Student: The target is a YdhG-like domain-containing protein from Megamonas: MKELIIKEVNYFKEEVKIKYEEGTSKKTLSEEEPPRDELIEILKNLNAVGSRLLKYPFSIKDRIVVTGAKFIYKNNCLKYVILKGFYKLDGNLIPQNFPKRLYNSNCILDYTDDEMILINQLLSEARKYIYGERKQVLLPHINETINTQPAKQNISMIN

The starting design is a 65-residue minibinder: MKYKLAGYDEVYDTADEVIAAYQKLVAEGIDPNVIVIKQLDEDGNPIGLNLTYKQFLQFIKPLEQ

Computed backbone of the complex, before any changes:
């Protein structure tokens, strides 16, 4: 199995964007096919993490919409996580700046254990999306034509 | 929660101070469309939102009791 290093994940306006490295190659995936519901649920749970990191008072804590995160590695270890998202203001979304926070430190952790689990689950869902896992459809509309995944990067041209 | 106007050093603790500072700049002829209100943390570092004046007024409404 090839090693994937996820650098950034974002889901906004029905588009999944994932920046990652595979071996020495830097890659960006941008697709509109819906992700698994688990990705969406993880992002919803990260809203509360974002509000906590910003120290927003209760009257506005529900205004945060996390759409993704950036991941910064040092010595092949995830060191910092920066959430990405918006603030809901009167029916509009305004870009929200989140602080860069230590994910892995030998002194002080900026994330709780439960929050680190969410971040790991986000990374896992990003890998699943790269490997072609998508939202499951329970109605008769058929997605079997996509099971021959055309874009494992020039499959017809490799070997 | 603290605020500043982009390009100016003064830091404000209250919305009323920000409104007064904005109005003073406009009265001095600064184009209102270039005035940006930045949100700061308790240490004065810029985090949070970058707001126009209209957005700032909307942002502070739910913070008032």
């Amino acid at each position: 199995m090839k090693e994937l290093i996820i650098k950034e994940v974002n889901y906004f306006k029905e588009e999944v964007k994932i920046k990652y490295e595979e071996g020495t190659s830097k890659k960006t995936l941008s697709e509109e096919e819906p992700p698994r519901d688990e990705l969406i649920e993880i992002l919803k749970n990260l809203n509360a993490v974002g509000s906590r990191l910003l120290k927003y008072p209760f009257s506005i804590k529900d205004r945060i919409v996390v759409t993704g995160a950036k991941f910064i590695y040092k010595n092949n270890c995830l060191k910092y996580v920066i959430l990405k998202g918006f603030y809901k203001l009167d029916g509009n979304l305004i870009p929200q700046n989140f602080p860069k926070r230590l994910y892995n430190s030998n002194c002080i952790l900026d994330y709780t254990d439960d929050e680190m689990i969410l971040i790991n689950q986000l990374l896992s869902e990003a890998r699943k999306y790269i490997y072609g896992e998508r939202k499951q459809v329970l109605l008769p509309h058929i997605n079997e034509t996509i099971n021959t995944q055309p874009a494992k990067q020039n499959i017809s041209m490799i070997n | 929660m603290k605020y500043k106007l982009a390009g100016y050093d003064e830091v404000y603790d209250t919305a009323d101070e920000v409104i007064a500072a904005y109005q003073k700049l406009v009265a001095e002829g600064i184009d209102p469309n270039v005035i940006v209100i930045k949100q700061l943390d308790e240490d004065g570092n810029p985090i949070g939102l970058n707001l126009t004046y209209k957005q700032f007024l909307q942002f502070i409404k739910p913070l008032e009791q």

How does it sit?

Tutor: The binder's second helix lies against target Pro57, Ile60, Arg63, Tyr87, Leu89 and Ile94. Nearby, binder Gly48 hydrogen-bonds to target Asn97, and binder Leu49 rests on target Tyr87 and Gln96. All structures and effects here are model predictions, plausible but unverified by experiment.

Student: How do Glu42→Val and Leu63→Phe affect binding?

Tutor: Binder Glu42, in a loop, has no stable partner; Leu63 touches target Pro57 and Ile60. The predicted effect is negative, so the start remains our working design. No reliable pose emerges, though phenylalanine may be too bulky here.

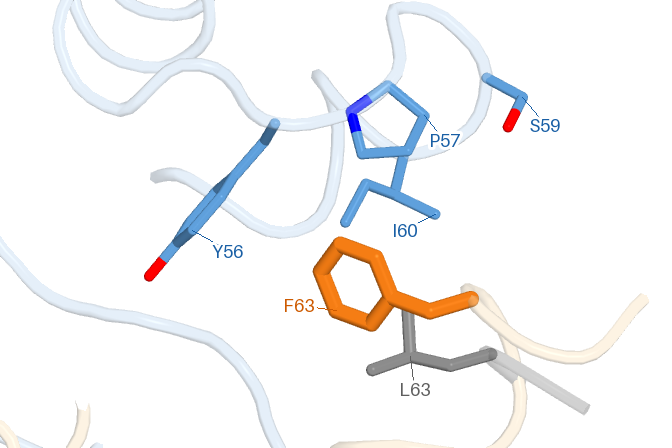
Leu63→Phe near target Pro57 and Ile60, with the old side chain gray, the new orange and target residues blue. Only one of the repeated predictions is pictured each time, with dashes for its possible hydrogen bonds; the discussion ignores those that don't recur across predictions.

Student: True or false: Gln39→Glu with Gln55→Phe boosts affinity.

Tutor: Gln39, on the second strand, grazes target Tyr56; helical Gln55 meets target Leu89 and Ile94. False; predicted affinity drops sharply. The variant's placement is uncertain, leaving the cause unclear.

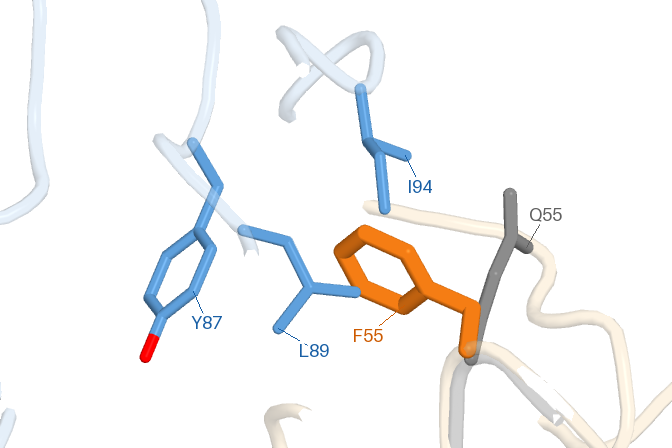
Gln55→Phe, overlaid on the earlier pose, near target Leu89 and Ile94.

Student: What do Lys38→Asn and Pro62→Glu do to affinity?

Tutor: Lys38, on the second strand, has no lasting contact; helical Pro62 touches target Ser59, Ile60 and Arg63. They raise predicted affinity, and this becomes the working design. Glu62 forms a salt bridge with target Arg63 and a hydrogen bond to target Tyr87. That charge match probably helps, although Asn38, still without a partner, arrives alongside it.

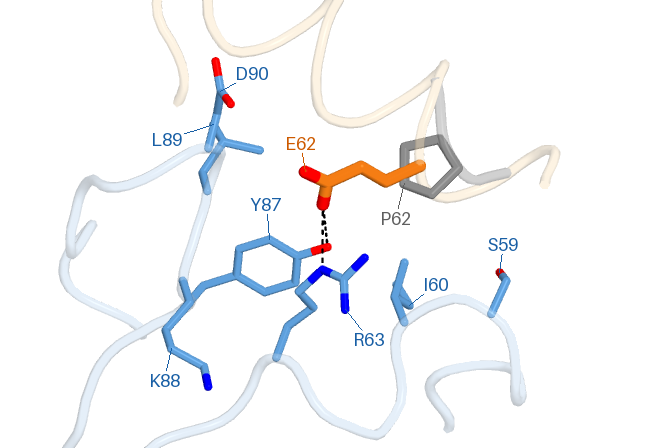
Pro62→Glu near target Arg63 and Tyr87.

Student: Do Val26→Lys and Ile30→Lys make a better or worse binder?

Tutor: Val26 in the first helix and Ile30 in a loop have no steady target contact. A much better binder is predicted, and both carry forward. Neither lysine engages the target, but binder Asn38 now hydrogen-bonds to target Leu54's backbone, and Gln39 to target Leu53's backbone and Arg101. The benefit seems indirect, perhaps from replacing exposed greasy side chains.

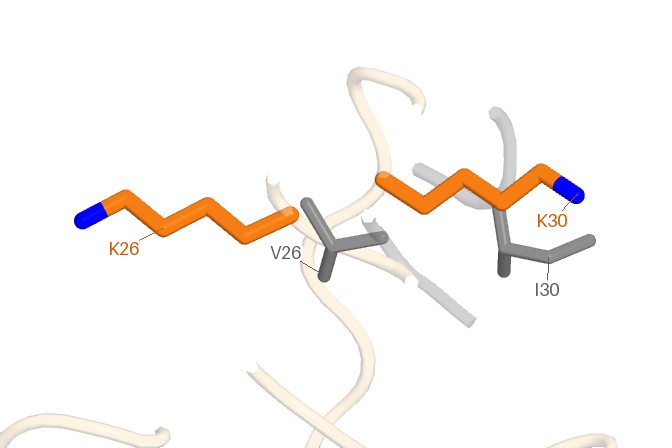
Val26→Lys and Ile30→Lys, with no target residue close enough to draw.

Student: What's the effect of Gln39→Asp with Gln58→Glu?

Tutor: Gln39 makes those bonds and touches target Pro99; helical Gln58 rests on target Leu89. The modelled effect is negative, so the working design stands. Asp39 loses its contacts, and Glu58 brings negative charge near target Asp90. Both may hurt: a carboxylate cannot donate hydrogen bonds as an amide does, and like charges repel.

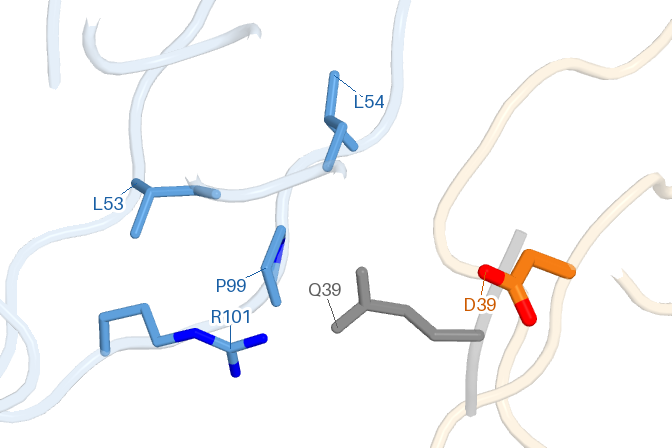
Gln39→Asp near target Leu53, Pro99 and Arg101.

Student: True or false: Pro32→Val with Leu63→Met strengthens binding.

Tutor: Loop residue Pro32 has no regular partner; Leu63 meets target Pro57, Ser59 and Ile60. False; predicted binding weakens greatly. Met63 keeps those contacts, while binder Asn38 loses its hydrogen bond. The local contacts don't explain so large a drop.

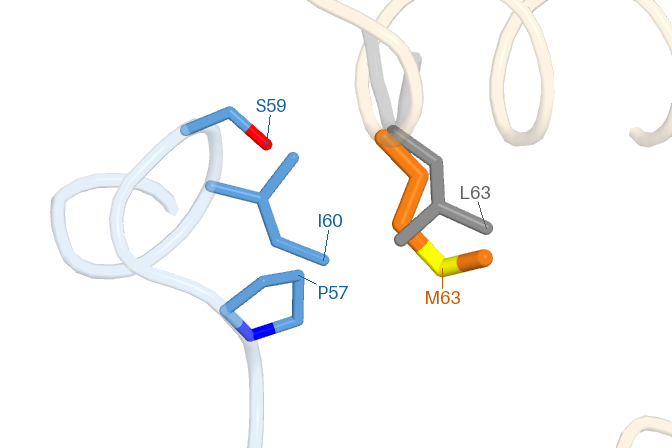
Leu63→Met near target Pro57, Ser59 and Ile60.

Student: What happens to affinity with Gly48→Gln and Glu62→Gln?

Tutor: Gly48's loop backbone bonds to target Gln96 and Asn97; Glu62 engages target Ser59, Arg63 and Tyr87. Computed affinity falls steeply. Gln48 bonds only to Gln96, and Gln62 keeps Tyr87 but forfeits the salt bridge. The pose shifts, breaking the earlier bonds of binder Asn38 and Gln39. Lost charge and a crowded loop could both contribute.

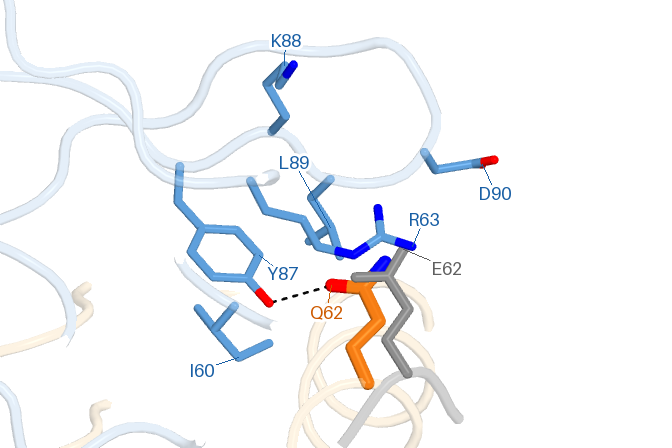
Glu62→Gln near target Arg63 and Tyr87.

Student: Better or worse with Pro32→Val and Gln58→Glu together?

Tutor: Pro32 lacks a partner, and Gln58 touches target Leu89. A worse binder is expected. Glu58 retains that contact but again approaches target Asp90, suggesting repulsion. Val32 gains no contact, though losing proline might loosen its loop.

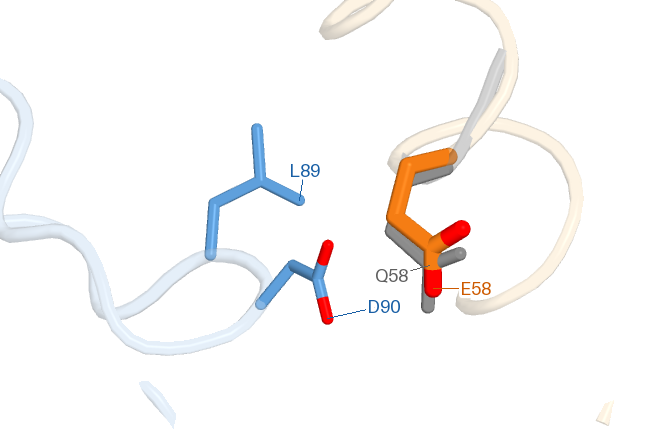
Gln58→Glu near target Leu89 and Asp90.

Student: What's the effect of Met1→Arg with Asn38→Glu?

Tutor: Terminal Met1 brushes target Tyr56; Asn38 touches and hydrogen-bonds to target Leu54. Negative, and strongly so, in the prediction. Arg1 reaches Leu54's backbone, but Glu38 disengages and binder Gln39 loses its bonds. The new bond apparently cannot make up for these losses.

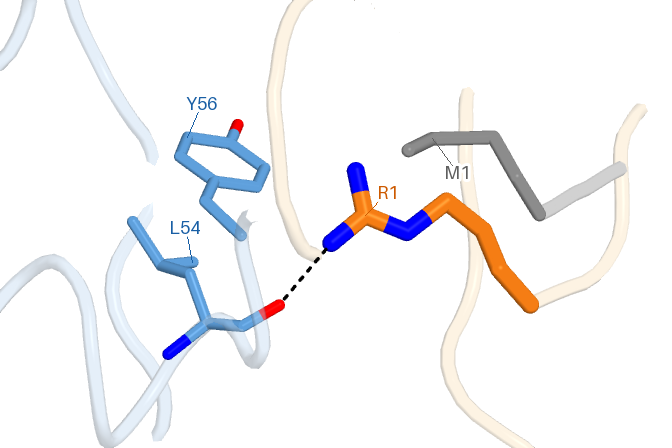
Met1→Arg near target Leu54 and Tyr56.

Student: True or false: Leu51→Arg with Glu62→Asp improves affinity.

Tutor: Leu51, on the fourth strand, lies against target Ile94; Glu62 holds target Ser59, Arg63 and Tyr87. False; predicted affinity plunges. No dependable pose appears, but a charged arginine plausibly fits poorly against isoleucine, and aspartate has less reach.

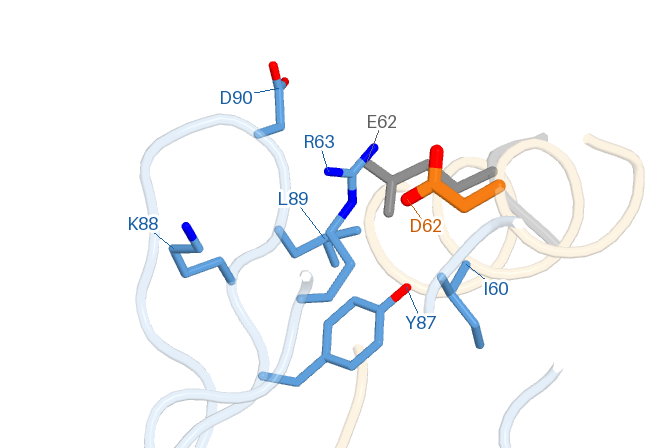
Glu62→Asp, overlaid on the earlier pose, near target Arg63 and Tyr87.

Student: What does Glu62→Asp do when paired with Gln55→Tyr?

Tutor: Glu62 has those same partners, and Gln55 touches target Leu89. The pair greatly reduces modelled affinity. Tyr55 adds a hydrogen bond to target Asn92. Asp62 keeps the salt bridge but loses Ser59 and Tyr87, and the bonds from binder Asn38 and Gln39 disappear. Length probably matters at 62 alongside charge, though the tyrosine may share the blame.

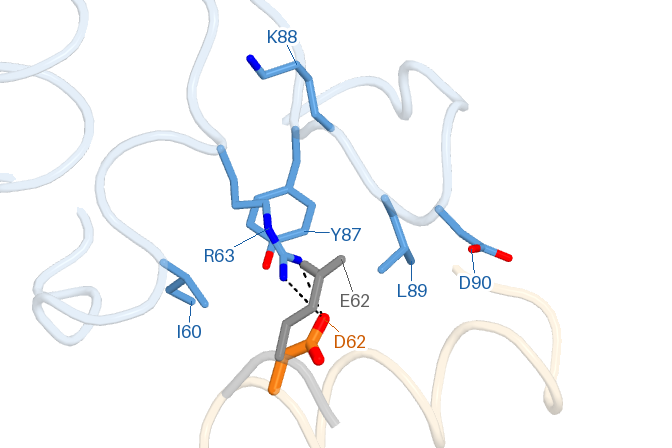
Glu62→Asp near target Arg63 and Tyr87.

Student: Do Asn38→Val and Leu49→Ala give a better or worse binder?

Tutor: Asn38 bonds to target Leu54; Leu49, on the fourth strand, meets target Tyr87, Ile94 and Gln96. A far worse one is predicted. Val38 disengages, Ala49 no longer reaches Gln96, and binder Gln39's bonds vanish. Valine's side chain cannot hydrogen-bond, and alanine probably underfills its site.

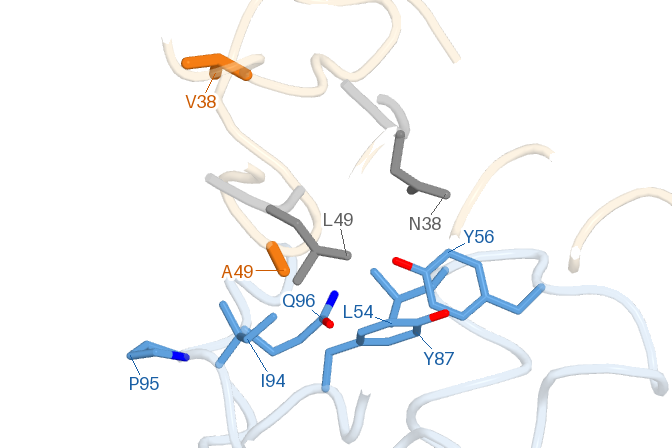
Leu49→Ala and Asn38→Val near target Leu54, Tyr87, Ile94 and Gln96.

Student: What's the effect of Glu42→Leu with Phe59→Asn?

Tutor: In the working design, Glu42 forms a salt bridge with target Lys100, and helical Phe59 nestles against target Ile60 and Tyr87. The computed effect is strongly negative, with no trustworthy pose. Removing both a charge pair and a large hydrophobic contact is the likely reason.

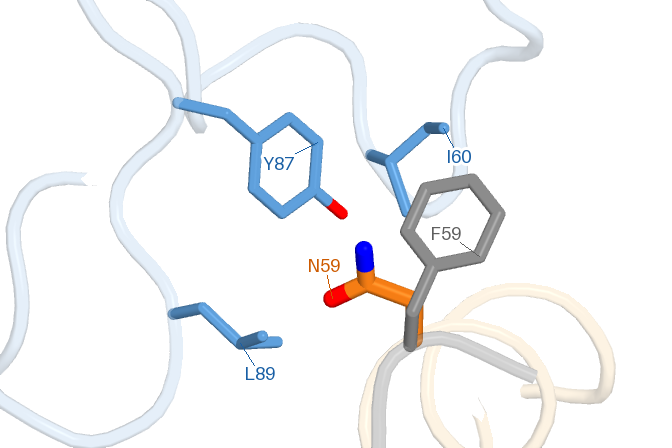
Phe59→Asn, overlaid on the earlier pose, near target Ile60 and Tyr87.

Student: True or false: Glu42→Ile with Leu51→Phe boosts affinity.

Tutor: Glu42 pairs with target Lys100, and Leu51 touches target Ile94. False; predicted affinity goes far down. Phe51 retains its contact, but Ile42 has none, and binder Asn38 and Gln39 lose their bonds. The missing salt bridge may matter, as may the ring's bulk.

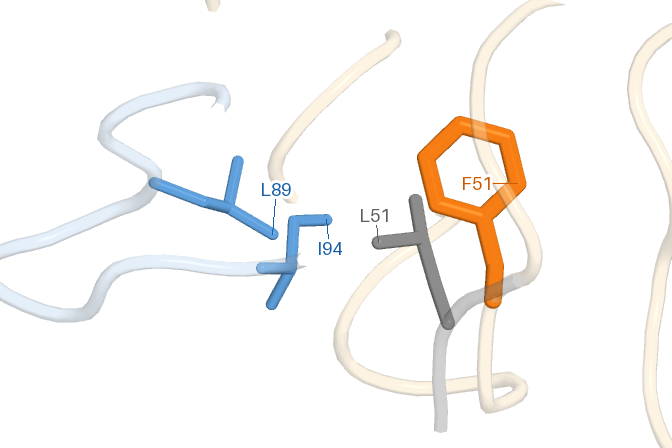
Leu51→Phe near target Leu89 and Ile94.

Student: What do Gly48→Asn and Gln55→Val do to affinity?

Tutor: Gly48 bonds to target Gln96 and Asn97; Gln55 rests on target Leu89. They lower expected affinity markedly, and the placement becomes uncertain. The loop may need glycine's flexibility, and branched valine tends to suit helices poorly.

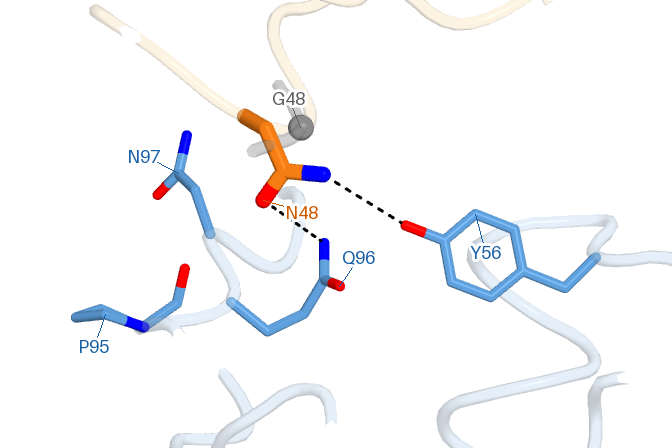
Gly48→Asn near target Gln96 and Asn97.

Student: Better or worse with Asn38→Val and Ile47→Met?

Tutor: Asn38 bonds to target Leu54; Ile47, on the third strand, lies against target Asn97, Phe98 and Pro99. Worse, by prediction. Val38 again disengages, Met47 only skims those three residues, and binder Gln39 loses its bond to target Leu53. Isoleucine's compact shape probably fits more snugly.

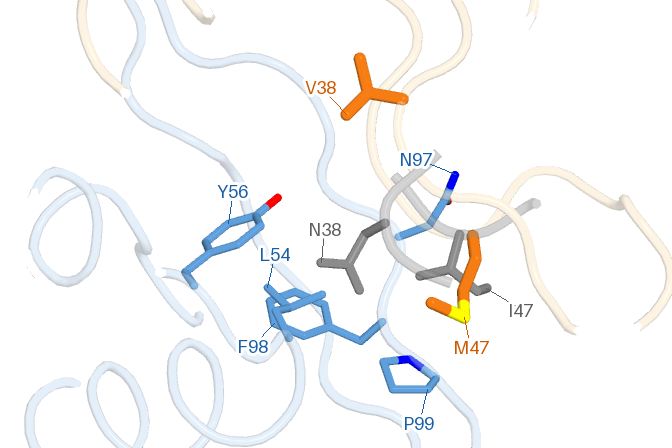
Ile47→Met and Asn38→Val near target Leu54, Asn97, Phe98 and Pro99.

Student: Which design comes out best?

Tutor: The one carrying Val26→Lys, Ile30→Lys, Lys38→Asn and Pro62→Glu, with a confidently modelled interface and far better predicted binding than the start: MKYKLAGYDEVYDTADEVIAAYQKLKAEGKDPNVIVINQLDEDGNPIGLNLTYKQFLQFIKELEQ

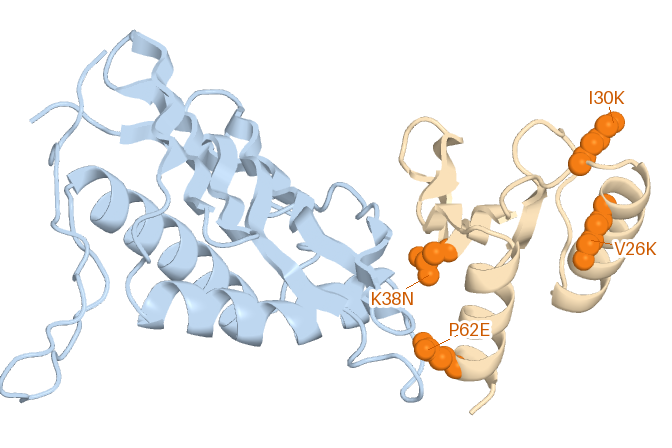
The final complex, target pale blue and binder pale orange, with side chains that differ from the start as orange spheres.

Student: So what does this target want?

Tutor: Replacements came in pairs, so individual preferences are inferred. The predictions favor hydrophobic binder residues at the center: Ile47 against target Phe98 and Pro99, Leu49 and Leu51 against target Ile94, Phe59 against target Ile60 and Tyr87, and Leu63 against target Pro57.

Around them, they favor glutamates at binder 62 and 42, facing target Arg63 and Lys100; amides at 38 and 39 for the backbone of target Leu54 and Leu53; glutamines at 55 and 58 beside target Leu89; and glycine at 48. Away from the interface, the lysine pair at 26 and 30 is preferred.

They argue against acids at binder 38, 39 or 58, shortening or neutralizing Glu62, hydrophobic residues at 42, any side chain at 48, and reshaping the central hydrophobic residues.